Engineer: Which surface of the target does this minibinder cover?

The target, PhnB protein from Bacillaceae: MSVKIRPYLMMNGNGKEAVHYYEKTLGADVVEFITYGDMPDPPSEDLKGLVAHAKLNIGGAEIMLSDSPSTMPVQQGNQVTICISTTEVEKSKRFFDALQPEGQVKMPFQATSFSPGYGSLTDKFGVTFLIDTEVESIR

The starting binder: DNHPDDDIVLVPPFYHRGRFYAAFARVRPPSGASPNRRLARVHVRIRDRRGRVTYRKFAIIVPRDMSPWDIQDEVRRAATQ

In silico complex, binder last:
């Protein structure tokens, strides 16, 4: 049995919106989507829509997310970043531009000495991405 | 069994021994008959290694002053029993 590493994103009550956002911005496929309203004897109406668990597939990689309880507020750190690598500058730029509204750019998307398109941002949900373009030297 | 005064404690999903758990608890406020303890009714969804889903409901007793973080820990402990 191999080991898998999958990011698990904690959302601040907007997990349903985040799932739809990543479908639109990153072309995510929703593999699993469970709200607290889907469980037997669901909680109060205001909590039914919170995401208990979601699993997304983006280009063969899996990302998971859920809504954090209001008693455990999400705290944004700076030690972890999700790196999205593509082989096409245009695709990388589309991802960067799609994630940018209501977010904060940390490094503008640009060519560097090691990548024809590279940038970093924190999106509207507080998730930090590094968008990278890998060069194929023999195409 | 929904009581309007219950606190809802959502438990972040977790893995335990190859099973995936999603849970929440309805935690009753202390009463005059039980001033130092709270009844917590737990709702659990379990997905096993084969993808089969089961649901559990059960109750635990927690101290009146237990933090939401500690209640989450008790729910995780009890759900995996």
């Amino acid at each position: 049995m191999s080991v898998k590493i999958r990011p698990y994103l904690m959302m601040n009550g907007n997990g349903k919106e985040a799932v739809h956002y990543y479908e639109k911005t990153l072309g995510a496929d929703v593999v699993e989507f469970i709200t607290y309203g889907d469980m037997p004897d669901p909680p109060s109406e205001d909590l039914k829509g919170l995401v208990a668990h979601a699993k997304l597939n983006i280009g063969g990689a899996e990302i998971m997310l859920s809504d954090s309880p209001s008693t455990m507020p999400v705290q944004q750190g700076n030690q972890v970043t999700i790196c999205i690598s593509t082989t096409e500058v245009e695709k990388s730029k589309r991802f960067f531009d799609a994630l940018q509204p209501e977010g904060q750019v940390k490094m503008p998307f640009q060519a560097t000495s090691f990548s024809p398109g590279y940038g970093s941002l924190t999106d509207k949900f507080g998730v930090t991405f590094l968008i990278d373009t890998e060069v194929e030297s023999i195409r | 069994d929904n009581h309007p005064d219950d606190d809802i404690v959502l438990v972040p999903p977790f893995y335990h021994r190859g099973r995936f758990y999603a849970a929440f608890a309805r935690v009753r406020p202390p009463s005059g008959a039980s001033p130092n303890r709270r009844l917590a009714r737990v709702h659990v969804r379990i997905r096993d290694r084969r993808g089969r889903v089961t649901y559990r409901k059960f109750a635990i007793i927690v101290p009146r002053d237990m933090s939401p973080w500690d209640i989450q820990d008790e729910v995780r402990r009890a759900a995996t029993q």

Analyst: It covers several strands and the neighbouring loops and helices, where prolines, methionines and aromatic rings mix with charged side chains. Every structure and outcome here is a computed prediction, not a laboratory measurement.

Engineer: Is the mutant with Phe20Gln, Phe24Ile and Tyr55Leu expected to enhance or reduce affinity?

Analyst: It is expected to reduce it. In the starting binder, these strand residues rest on the target: Phe20 on His53, Tyr55 on Pro40, and Phe24 on Tyr36, Met39, Pro42 and Pro43. Losing their flat rings may spoil the packing, but the mutant has no reliable placement.

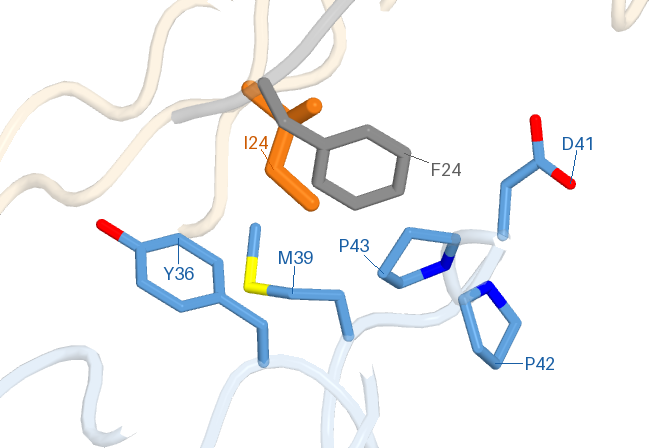
Phe24Ile, old side chain gray and new orange, with target Tyr36, Met39, Pro42 and Pro43 in blue. In every panel, a dashed line is a polar contact in that particular model; a bond that most other predictions lack is treated as absent in the text.

Engineer: Would Leu10Pro, Arg26Glu and Lys57Met hurt the binder's grip?

Analyst: Yes, predicted binding weakens. Binder Leu10 lies against target Tyr36 and Pro69, while Arg26 and Lys57 form salt bridges to target Asp41. The new arrangement is uncertain, but proline suits strands poorly and both positive charges disappear.

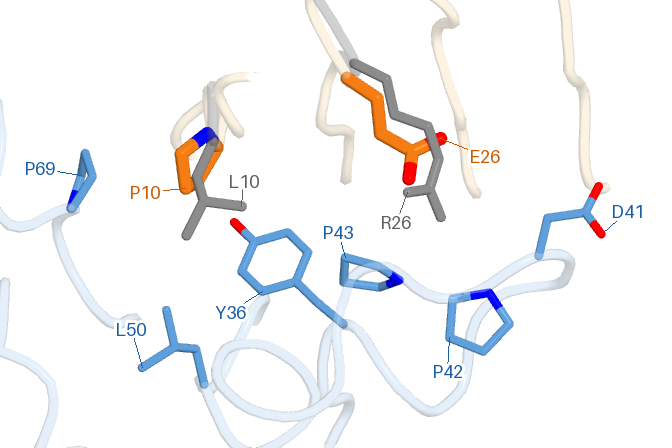
Leu10Pro and Arg26Glu with target Tyr36, Asp41 and Pro69.

Engineer: Do Ile8Lys, Ala23Leu and Phe24Met undermine what the starting design does well?

Analyst: Yes, modelled binding falls. On the binder's strands, Ile8 meets target Leu47, Ala23 grazes target Tyr36 and Met39, and Phe24 covers the proline-rich patch. Added charge and altered shapes could disturb this nonpolar packing, though the new contacts are unclear.

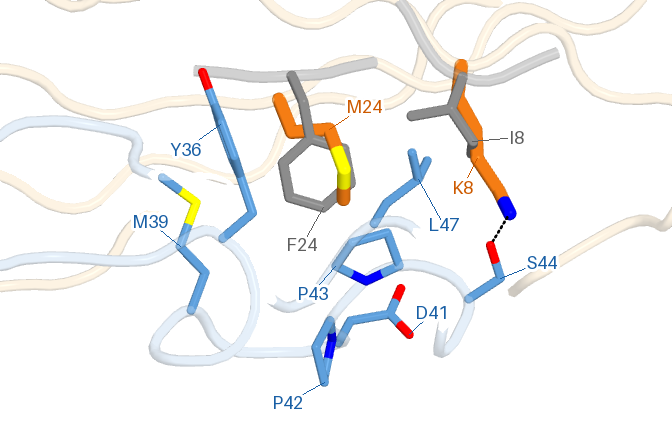
Phe24Met and Ile8Lys with target Met39, Pro43 and Leu47.

Engineer: Assume Arg45Tyr is introduced. Is binding predicted to drop?

Analyst: No, it is predicted to stay level, so the start remains the current lead. This fourth-strand position trades a salt bridge with target Glu32 for a hydrogen bond, and touches target Met39 as well as Ile34. The changes may offset each other.

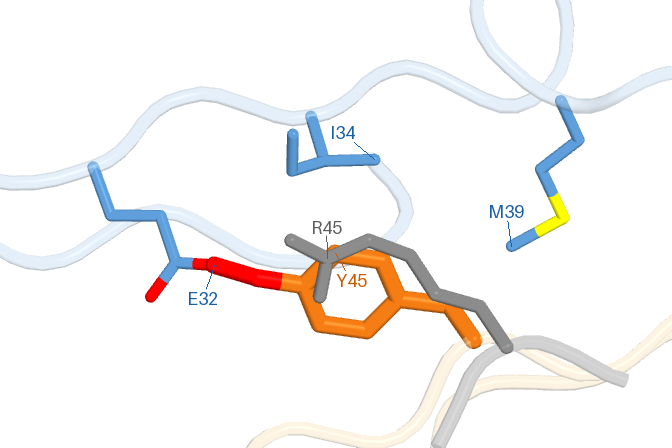
Arg45Tyr with target Glu32, Ile34 and Met39.

Engineer: Classify Leu10Trp, Ala23Met and Lys57His together: enhancing, reducing or neutral?

Analyst: Reducing, by prediction. The binder gains bulk at two positions near target Tyr36 and loses the lysine paired with target Asp41. Crowding or lost attraction could be responsible, but no dependable structure emerges.

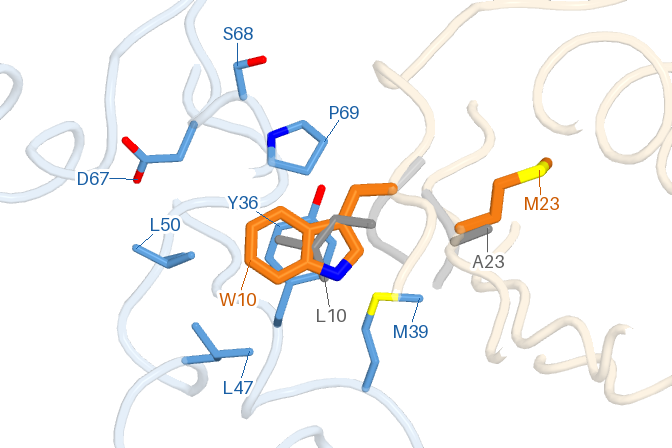
Leu10Trp and Ala23Met with target Tyr36, Met39 and Pro69.

Engineer: Briefly, what is the expected effect of His43Asp?

Analyst: It is expected to enhance binding, and becomes the current lead. On the fourth strand, a histidine touching target Asp41 gives way to a like charge, normally unfavorable, so the local contacts don't explain the gain. Elsewhere, binder Asn2 acquires hydrogen bonds to the backbone of target Pro42 and Pro43, which may help.

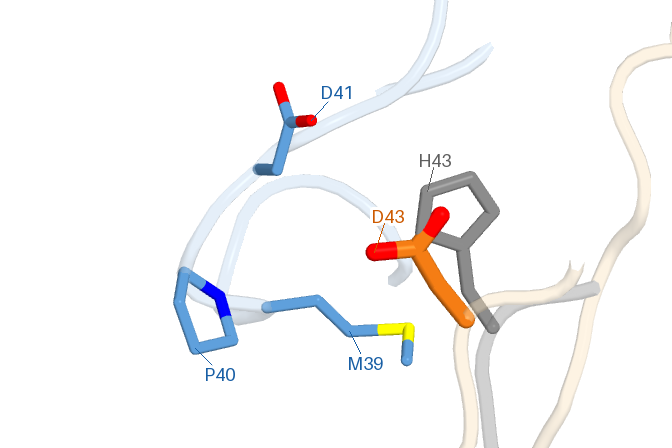
His43Asp with target Met39, Pro40 and Asp41.

Engineer: Are Asn2Asp and Gln72Val expected to raise or lower affinity?

Analyst: They are expected to lower it. Binder loop residue 2 loses those hydrogen bonds and only brushes target Pro42. In the binder's helix, Val72 settles against target Met72, which glutamine merely skims, apparently without compensating.

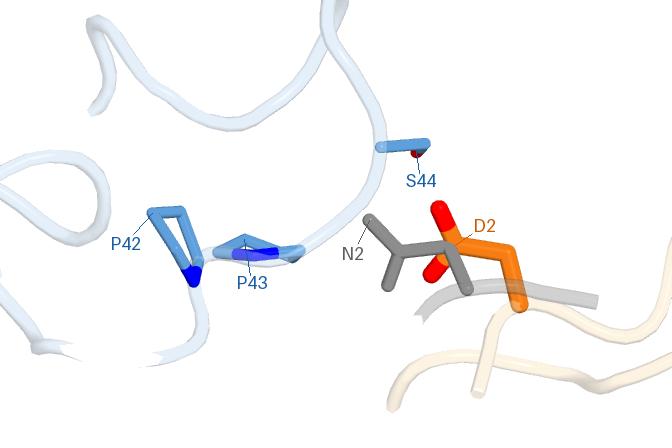
Asn2Asp with target Pro42, Pro43 and Ser44.

Engineer: Would Ala22Val with Tyr55Phe loosen the grip?

Analyst: No, predicted binding improves, and both edits join the current lead. On the binder's third strand, Val22 fits against target Ala52, which alanine hardly reaches, while Phe55 keeps the contact with target Pro40. Valine may fill a gap, though neither edit is isolated.

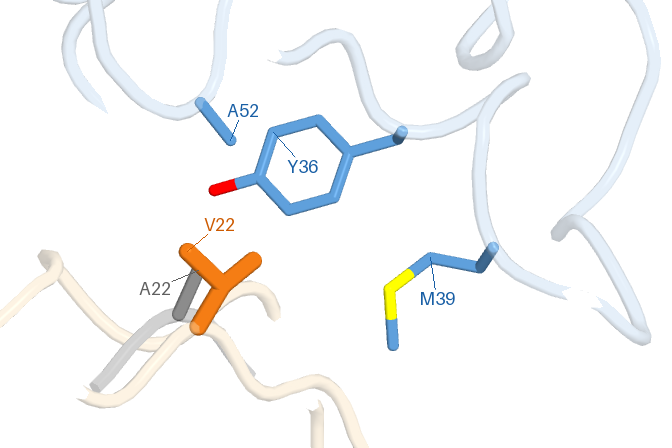
Ala22Val with target Tyr36, Met39 and Ala52.

Engineer: Does Arg47Lys undermine the current lead?

Analyst: No, it is predicted to keep pace, and is not carried forward. Either side chain forms a salt bridge from the fourth strand to target Glu32, suggesting that either positive group serves.

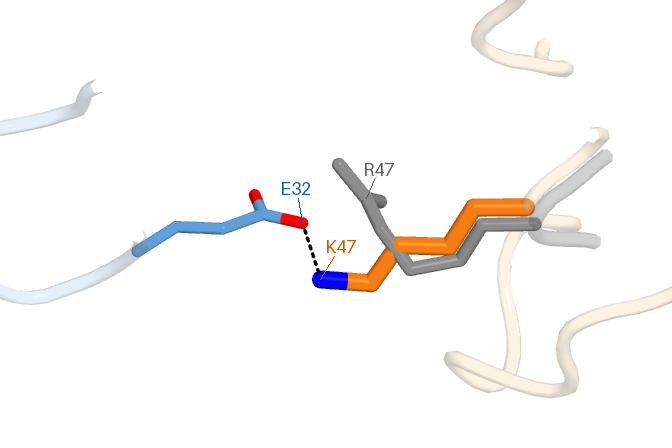
Arg47Lys with target Glu32.

Engineer: Suppose Ile8Ser, Arg45Phe and Lys57Tyr go in. Is binding predicted to drop?

Analyst: Yes, it is predicted to drop sharply, and the binder shifts. Its residue 8 leaves target Leu47 and hydrogen-bonds through its backbone to target Thr71. Phe45, like arginine, lies on target Ile34 and Met39, while Tyr57 replaces the salt bridge to target Asp41 with a hydrogen bond and packing. Losing both a hydrophobic anchor and a charge pair may be the cost.

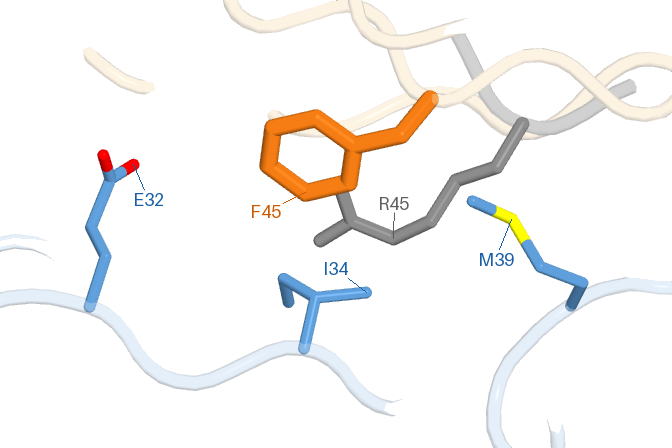
Arg45Phe with target Glu32, Ile34 and Met39.

Engineer: How would you classify Pro13Gly?

Analyst: Neutral in predicted affinity, so the current lead stands. This loop proline only grazes target Tyr8, Ala52 and Ser66. Glycine, which has the amide hydrogen proline lacks, bonds backbone to backbone with target Ala52. Binder Asn2 loses some contact, possibly cancelling the benefit.

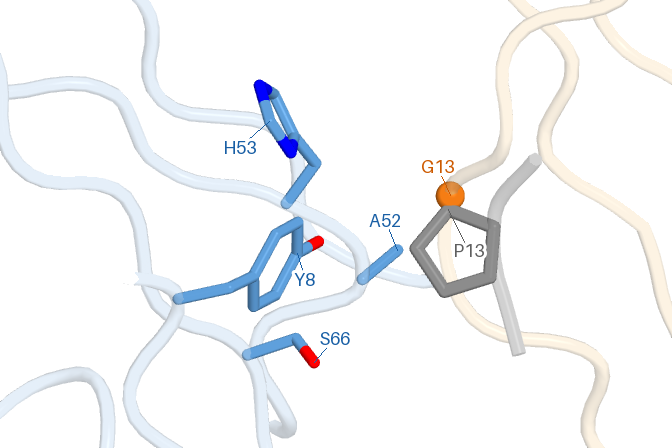
Pro13Gly with target Tyr8, Ala52 and Ser66.

Engineer: In short, what should Arg26Ser do to binding?

Analyst: It is expected to diminish it. From the binder's third strand, arginine pairs with target Asp41 and hydrogen-bonds to the backbone of Asp41 and Pro42. Serine, uncharged and probably too short, makes no lasting contact.

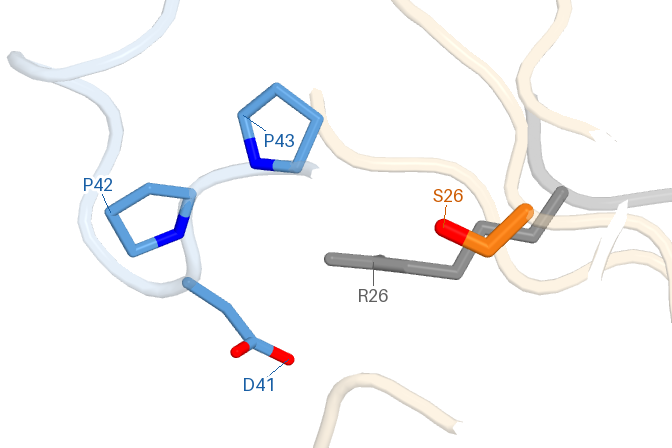
Arg26Ser with target Asp41, Pro42 and Pro43.

Engineer: Are Asn2His, Asp43Arg and Arg45Lys expected to be enhancing or reducing?

Analyst: They are expected to be strongly reducing. Binder His2 loses hold of the target loop, and Lys45 keeps target Met39 but not Ile34. Arg43 gains a salt bridge to target Asp41 while binder Arg26 loses its own, so the arginines may compete.

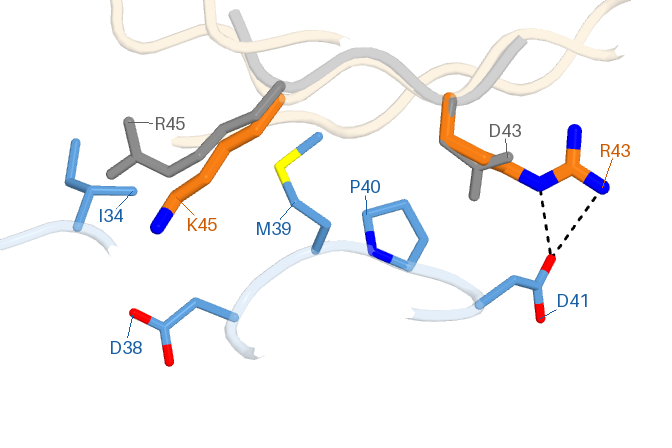
Asp43Arg and Arg45Lys with target Ile34, Met39 and Asp41.

Engineer: Would Asp7Glu, Pro13Gly and Phe20Leu hurt the grip?

Analyst: No, modelled binding improves, making this mutant the current lead. Binder residue 7 has no stable contact either way. Gly13 hydrogen-bonds to target Tyr8 and Ala52, and Leu20 reaches target Ile34 as well as His53. Binder Tyr15 gains hydrogen bonds to target Glu32 and His53. Since Pro13Gly alone is neutral, the gain probably needs at least one companion edit.

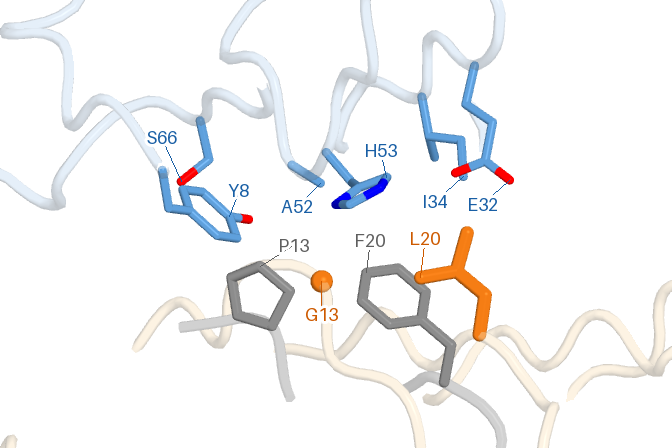
Pro13Gly and Phe20Leu with target Tyr8, Ile34, Ala52 and His53.

Engineer: Does Pro68Asn undercut the current lead?

Analyst: No, computed binding keeps pace, and the edit is not retained. In the binder's helix, proline skims target Thr71 and Met72. Asparagine hydrogen-bonds to Thr71, perhaps gaining little over bonding with water.

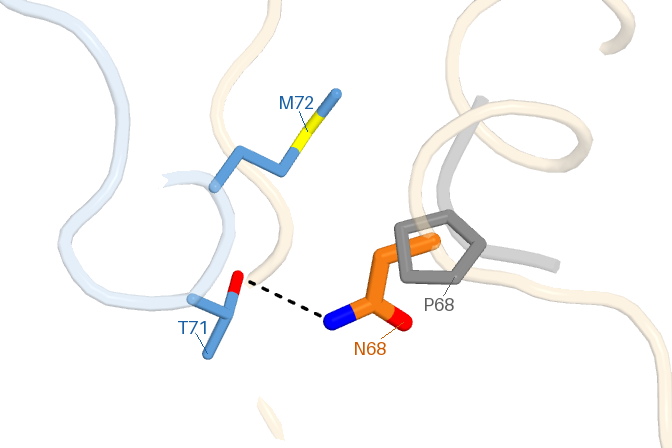
Pro68Asn with target Thr71 and Met72.

Engineer: With Gly13Leu, is binding predicted to drop?

Analyst: Yes, a drop is predicted. Leucine leans on target His53, but the loop's bonds to target Tyr8 and Ala52 vanish, and binder Tyr15 lets go of target Glu32 and His53. The larger side chain may displace that tyrosine.

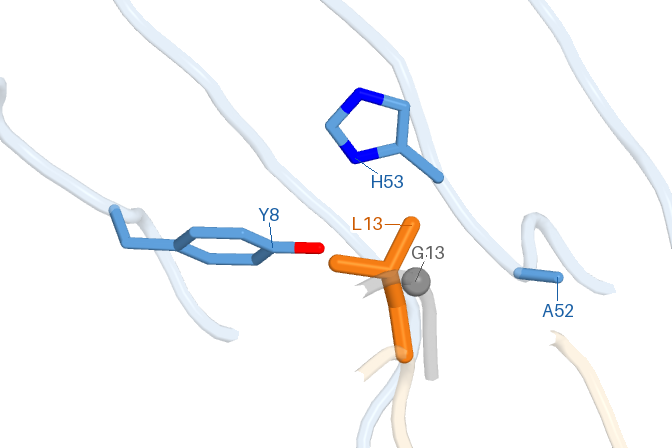
Gly13Leu with target Tyr8, Ala52 and His53.

Engineer: Classify the mutant carrying Arg47Lys, Trp69Arg and Gln72Met.

Analyst: It is predicted to enhance affinity and becomes the current lead. Binder Lys47 preserves the salt bridge to target Glu32. In the binder's helix, Arg69 largely gives up tryptophan's contact with target Met72, while the new methionine takes over glutamine's, offering a less polar partner. Arg47Lys is neutral on an earlier lead, which points tentatively to the helix edits without separating them.

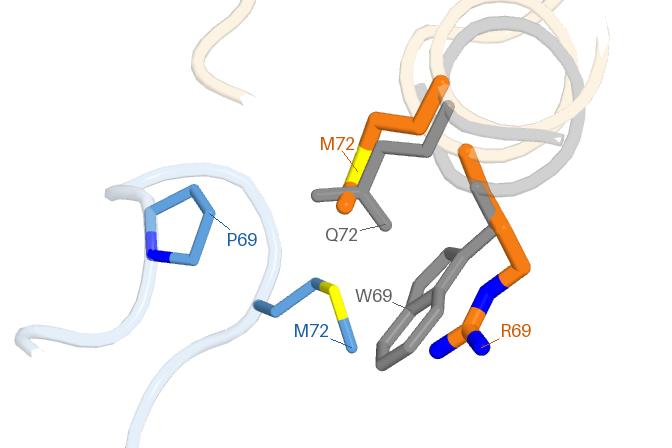
Binder Gln72Met and Trp69Arg with target Pro69 and Met72.

Engineer: Which design ranks best overall?

Analyst: That mutant, with predicted binding far better than the start's. It carries Asp7Glu, Pro13Gly, Phe20Leu, Ala22Val, His43Asp, Arg47Lys, Tyr55Phe, Trp69Arg and Gln72Met.

Its sequence: DNHPDDEIVLVPGFYHRGRLYVAFARVRPPSGASPNRRLARVDVRIKDRRGRVTFRKFAIIVPRDMSPRDIMDEVRRAATQ

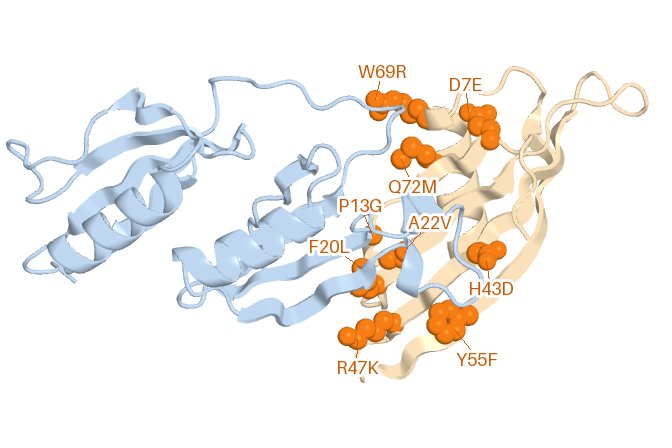
The final complex, target pale blue and binder pale orange, with side chains that differ from the start as orange spheres.

Engineer: What does this target want from a binder?

Analyst: The predictions favor positive charges from binder Arg26 and Lys57 at target Asp41, with the clearest evidence for Arg26, and arginine or lysine at 47 facing target Glu32. They favor nonpolar binder side chains at 8, 10, 20, 22 and 24, a ring at 55 on target Pro40, and possibly methionine against target Met72. Binder Asn2, Gly13 and Tyr15 supply hydrogen bonds.

They disfavor serine at binder position 26 and leucine at 13. Combined edits also caution against polar residues at 8, proline or tryptophan at 10, and replacing Asn2 or Phe24. At 43 they favor aspartate despite the neighbouring target acid, so charge matching alone is an unreliable guide.